# A nanobody against the sigma factor RpoE

The target is RpoE (sigma24), a specialized RNA polymerase sigma subunit from Spirochaetota.

Target sequence: MEFVEMIVTKEKELLKDYELIEAHKKGDSEALDILLTRYKNYIFNLSYRFMHNYEDAMDLTQDVLIRVYKAIDRYEERNYFKGWLYRIISNTAINMYSKAYRRESPYLEKLEIVDDKRYNTEKEYERIYLQEKIYNASTKLKGKQRDVFILRYYENYSYKEISDILNISSDSAKSNYSYALKKMKSLLEKERTLL

Starting nanobody, numbered sequentially along the chain: QVQLVESGGGVVQTGDSLMLSCTVSGHISSYAIHGWFRQTPRKQREFVAAIVSRSDFEIYGNSVKGRFTVSRDNAKNMVYLRMNSLKPEDTAVYFCAVGNELNFRISYPSYFEYWGQGTQVTVSS

All structures and outcomes here are computed predictions, and none has been checked by experiment.

## CDR3 and the patch around the target's Asp33

The first trial, Leu102Phe in CDR3, ranks about the same as the starting design. Leucine rests against the target's Met58, Thr61 and Gln62, and phenylalanine keeps Met58 and Thr61. The binder's Arg54 gains hydrogen bonds while its Phe104 loses touch with Thr61, so gains and losses may cancel. Leucine stays.

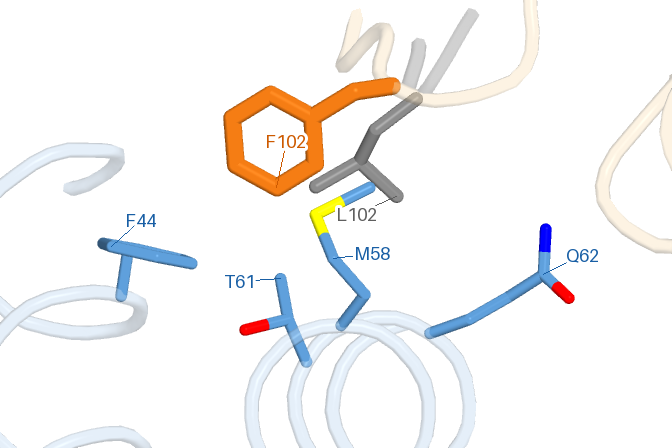
Leu102Phe beside the target's Met58, Thr61 and Gln62, with the old side chain in gray, the new one in orange and target residues in blue. The close-ups each come from a single predicted structure, whose polar contacts are dashed; the description keeps to bonds found in a majority of the models.

Tyr108Phe ranks better and becomes the best design so far. Both rings lie against the target's Glu30 and Asp33, so the contacts do not explain the gain. One possibility is that the hydroxyl was partly shielded from water without finding a hydrogen bond partner.

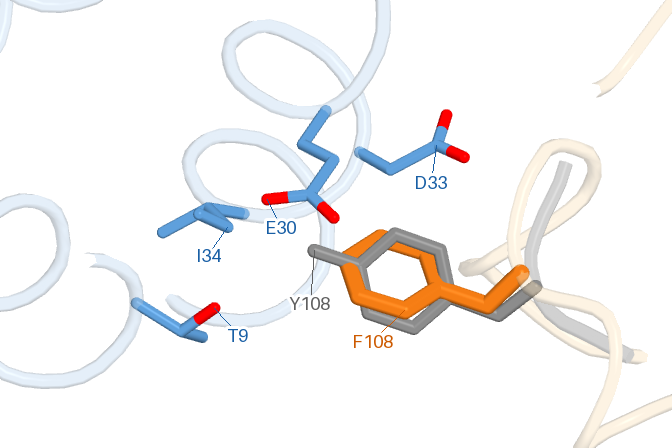
Tyr108Phe with the target's Thr9, Glu30, Asp33 and Ile34.

With Ser107Leu, the design ranks far worse. Serine hydrogen bonds to the backbone of the target's Ser29 and holds Asp33 through both its side chain and its backbone. Leucine trades these bonds for packing against Asp33 and Tyr69, and the binder's Arg105 loses its bond to the target's Thr37. A nonpolar side chain seems a poor partner for this carboxylate.

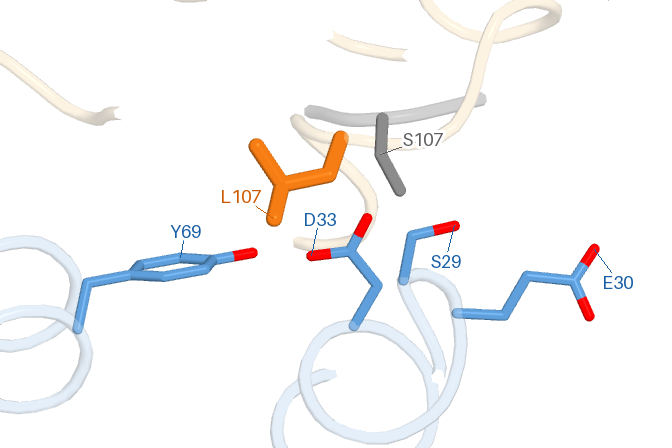
Ser107Leu with the target's Ser29, Glu30, Asp33 and Tyr69.

Ser107Arg ranks worse than the best design so far. Arginine keeps the backbone bond to the target's Asp33, forms a salt bridge with it and hydrogen bonds to Tyr69, but it drops the bond to the Ser29 backbone. Serine's small size and close hydrogen bonds appear to matter more than a complementary charge, and serine is retained.

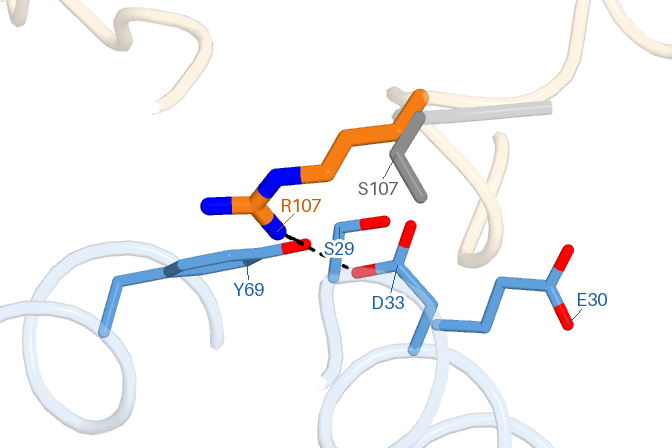
Ser107Arg with the target's Ser29, Glu30, Asp33 and Tyr69.

## CDR2, CDR3 and the target's Tyr69

The next trial pairs Ser55Met in CDR2 with Ile106Lys in CDR3, and it ranks far worse. Beforehand, Ser55 only grazes the target's Ile66, while Ile106 leans on Tyr69 and makes a backbone hydrogen bond to Asp33. The mutant is modelled in a different pose, with Met55 among the target's Ile134, Tyr153, Leu181 and Leu188, and Lys106 hardly making contact. Neither mutation can be blamed individually, and both are dropped.

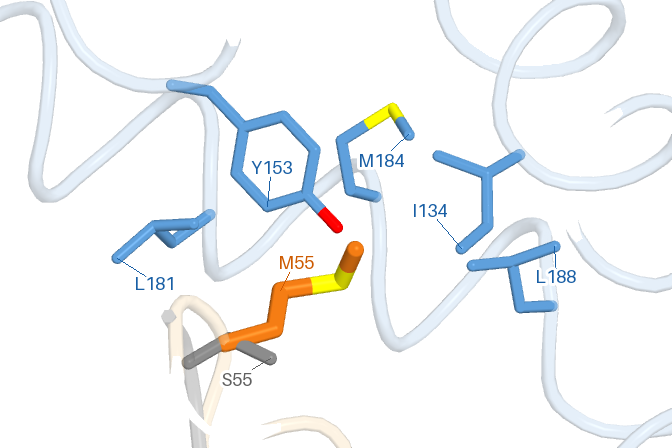
Ser55Met, with the old binder laid onto the new pose, near the target's Ile134, Tyr153, Leu181 and Leu188.

Phe57Val in CDR2 ranks worse. The phenylalanine ring spans the target's Ile66, Tyr69 and Lys70, whereas valine reaches only Ile66. Both side chains are hydrophobic, so the loss probably reflects the smaller area covered on this helix.

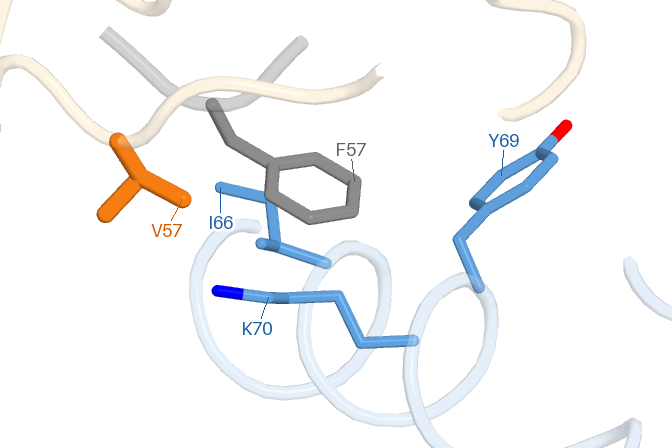
Phe57Val with the target's Ile66, Tyr69 and Lys70.

The design also ranks worse with Ile106Tyr. The backbone bond to the target's Asp33 survives, but the packing against Tyr69 disappears. The larger, flat ring apparently cannot settle where the branched isoleucine fits.

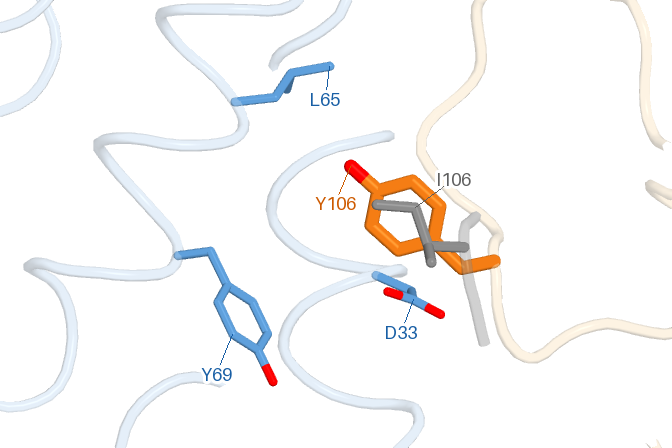
Ile106Tyr with the target's Asp33, Leu65 and Tyr69.

Arg105Tyr and Ser107Glu, made together in CDR3, rank far worse. Arg105 had formed a salt bridge with the target's Glu13 and a hydrogen bond with Thr37, and Ser107 had held Ser29 and Asp33. The mutant cannot be placed reliably on the target, so its contacts are unknown. Removing a positive charge and adding a negative one near an acidic surface is a plausible cause, though the two effects cannot be separated.

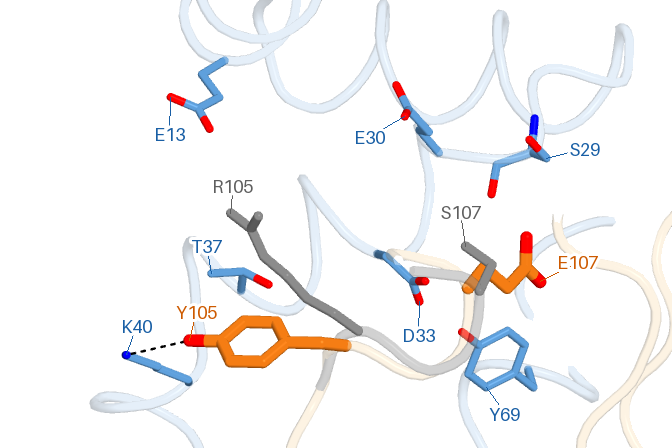
Arg105Tyr and Ser107Glu with the target's Glu13, Ser29, Asp33 and Thr37.

Phe57Tyr leaves the ranking essentially unchanged. Tyrosine covers the target's Ile66, Tyr69 and Lys70 just as phenylalanine does, and its hydroxyl adds no bond. This suggests that the ring does the work. The best design so far still differs from the start only by Tyr108Phe.

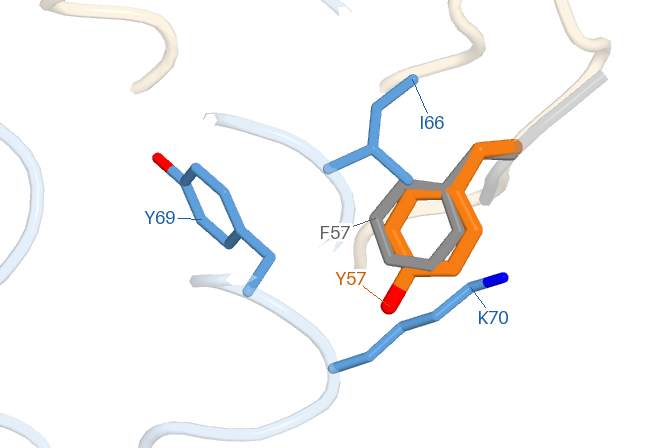
Phe57Tyr with the target's Ile66, Tyr69 and Lys70.

## The loops along the target's Glu55 to Lys70 stretch

Ser30Arg in CDR1 ranks better and is carried forward. Serine merely brushes the target's Gln62, but the long, positively charged arginine reaches Asp59 and forms a salt bridge. The binder's neighbouring Tyr31 also gains packing against Gln62. The likely benefit is that a nearly idle position now complements an acidic part of the helix.

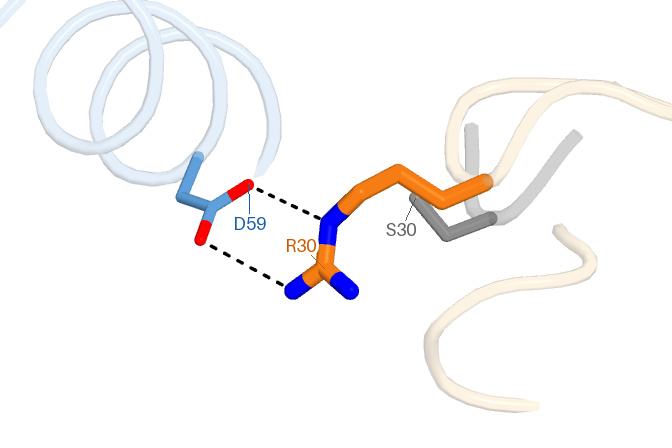
Ser30Arg with the target's Asp59.

Ser55Tyr in CDR2 ranks level with the best design so far. Where serine scarcely meets the target's Ile66, tyrosine lies against Ile66 and Asp63 and hydrogen bonds to Asp63. The contacts give no clear reason why these additions bring no gain, and serine stays.

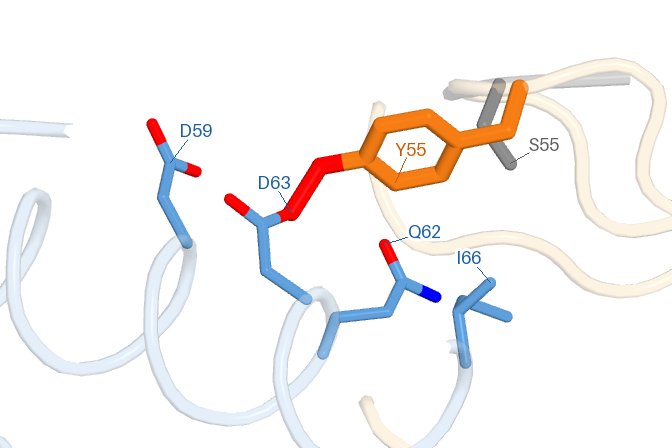
Ser55Tyr with the target's Asp59, Gln62, Asp63 and Ile66.

Combining Tyr31Arg in CDR1 with Leu102Phe makes little difference to the ranking. Tyr31 hydrogen bonds to the target's Asp59 and to the backbone of Glu55. Arginine replaces those bonds with salt bridges to the same residues, keeping the packing on Met58 and the backbone bond to Gln62. Phe102 again holds Met58 and Thr61 but lets go of Gln62. Since Leu102Phe alone was neutral, arginine looks like a fair substitute for tyrosine, but neither mutation is kept.

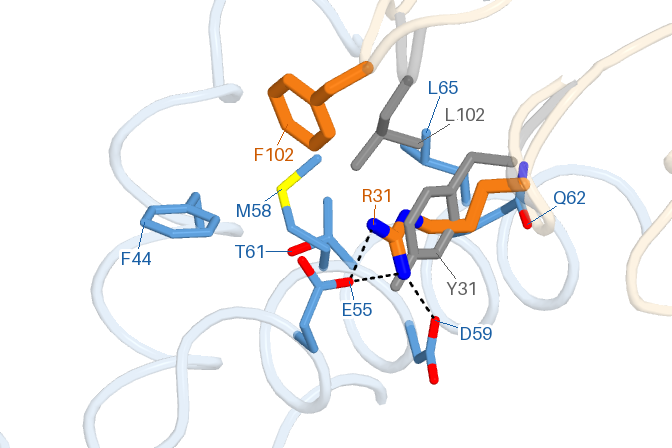
Tyr31Arg and Leu102Phe with the target's Glu55, Met58, Asp59, Thr61 and Gln62.

Val52Leu in CDR2, together with Leu102Phe, ranks better, and the pair joins the best design so far. Valine sits at the margin of the target's Gln62 and Ile66, while the longer leucine packs against Ile66. Phe102 now contacts Met58, Gln62 and Leu65, and the binder's Ile106 moves from the target's Tyr69 to Leu65. Closer hydrophobic packing along the helix may explain the gain. The earlier neutral result for Leu102Phe points toward Leu52, but Val52Leu is never tested alone, and the two may cooperate.

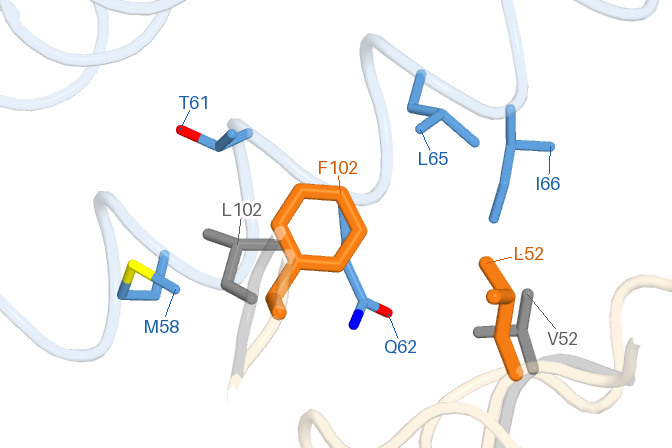
Val52Leu and Leu102Phe with the target's Met58, Gln62, Leu65 and Ile66.

Adding a hydroxyl to the new ring, in Phe102Tyr, ranks worse. Tyrosine keeps the target's Met58 but exchanges Gln62 and Leu65 for Thr61, and the binder's Ile106 loses Leu65 too. The hydroxyl finds no hydrogen bond on the target and may be unwelcome in this largely nonpolar spot.

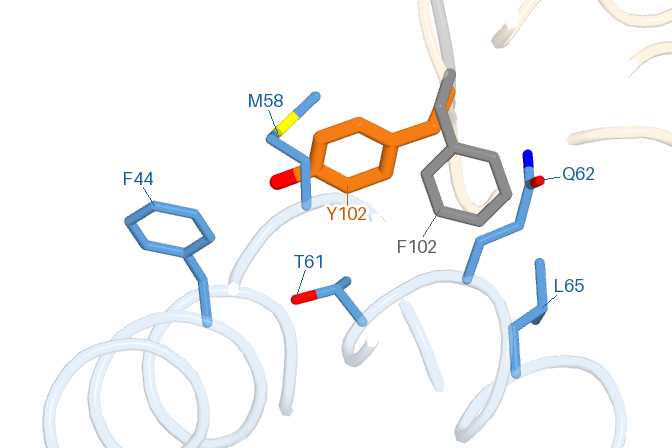
Phe102Tyr with the target's Phe44, Met58, Thr61, Gln62 and Leu65.

Phe57Ile ranks worse than the best design so far. Isoleucine gives up the target's Ile66, Tyr69 and Lys70 and touches only Asp63. The pose shifts, and the binder's framework residues Gln44 and Asn62 lose their contacts with the target's Glu5 and Gly27. Taken with the valine and tyrosine results, this suggests that position 57 needs a broad aromatic face.

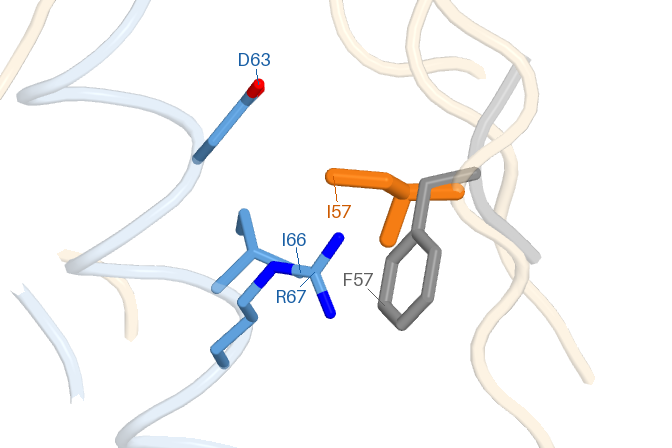
Phe57Ile, with the old binder laid onto the new pose, near the target's Asp63, Ile66 and Arg67.

The design ranks far worse with Tyr31Phe. Without the hydroxyl, the hydrogen bonds to the target's Glu55 backbone and Asp59 vanish, and the ring holds no consistent contact at all. The binder's Arg30 also loses its salt bridge to Asp59. A hydrogen bond donor, which both tyrosine and arginine offer, seems to anchor CDR1 here.

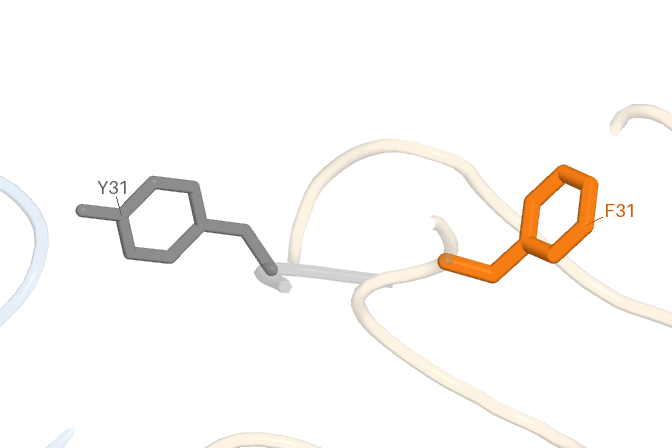
Tyr31Phe, with the old binder laid onto the new pose and no target residue near enough to draw.

## CDR3 and CDR1 around the target's Leu65 and Met58

Ile106Arg ranks far worse. Arginine keeps the backbone bond to the target's Asp33 and both touches and hydrogen bonds to Tyr69, but it abandons Leu65. The binder's Phe102, Phe104 and Phe108 lose contact with the target's Leu65, Ile43 and Asp33, respectively. As with tyrosine at this position, a compact hydrophobic side chain seems hard to replace, perhaps because it helps seat the whole loop.

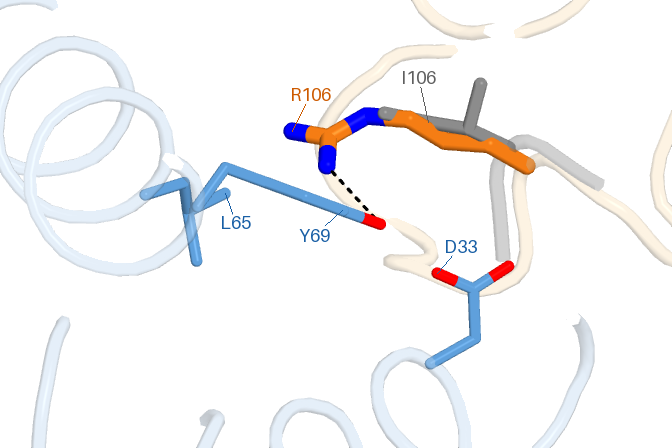
Ile106Arg with the target's Asp33, Leu65 and Tyr69.

Tyr31Trp with Phe102Pro ranks worse, and neither is kept. Tryptophan preserves the hydrogen bonds to the target's Asp59 and Gln62 but not the one to the Glu55 backbone. Proline reaches only Met58, giving up Gln62 and Leu65, and the binder's Ile106 again loses Leu65. Either the missing bond or the thinner packing could be responsible.

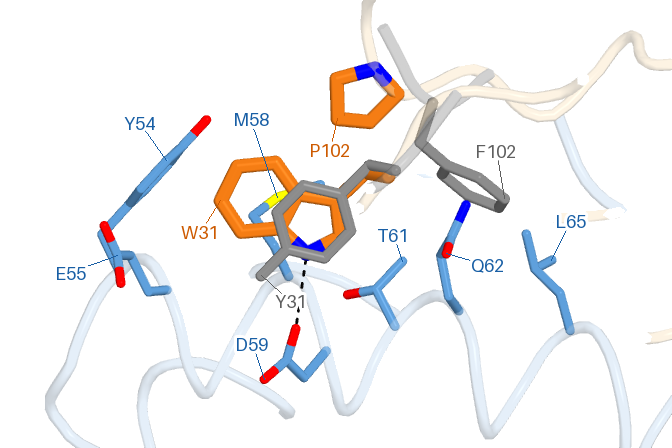
Tyr31Trp and Phe102Pro with the target's Glu55, Met58, Asp59, Gln62 and Leu65.

## The whole interface

The best design overall carries Ser30Arg, Val52Leu, Leu102Phe and Tyr108Phe. It ranks far better than the starting nanobody, and its interface is predicted with confidence.

Final sequence: QVQLVESGGGVVQTGDSLMLSCTVSGHISRYAIHGWFRQTPRKQREFVAAILSRSDFEIYGNSVKGRFTVSRDNAKNMVYLRMNSLKPEDTAVYFCAVGNEFNFRISFPSYFEYWGQGTQVTVSS

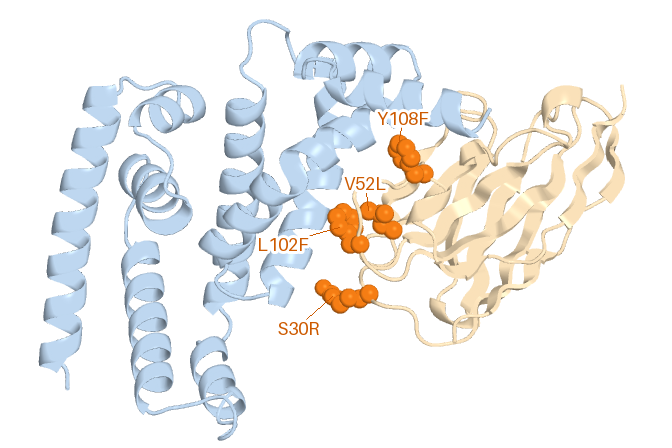
The final complex, with the target in pale blue, the binder in pale orange and side chains that differ from the start as orange spheres.

At the target's acidic Glu55, Asp59 and Asp63, the predictions favor positive charges and hydrogen bond donors. The binder's Arg30 pairs with Asp59, and its Arg54 with Asp59 and Asp63. Position 31 does well with tyrosine and appears to accept arginine, but fares badly with phenylalanine.

Along the target's Met58, Leu65, Ile66 and Tyr69, they favor well-fitted hydrophobic side chains: the binder's Leu52 together with Phe102, isoleucine at 106, and phenylalanine or tyrosine at 57. The binder's Ile59 also rests on Tyr69, and its Phe104 sits among the target's Leu36, Lys40, Ile43, Thr61 and Leu65, though neither was varied.

Around the target's Asp33, they favor a small hydrogen-bonding serine at binder position 107, supported by backbone bonds from 106 and 107, with phenylalanine at 108.

The predictions argue against branched aliphatic residues at 57, tyrosine at 102, and bulky or charged replacements at 106 and 107. A hydroxyl is worth keeping where it has a partner, as at 31 and 107, while the rings at 102 and 108 rank better without one.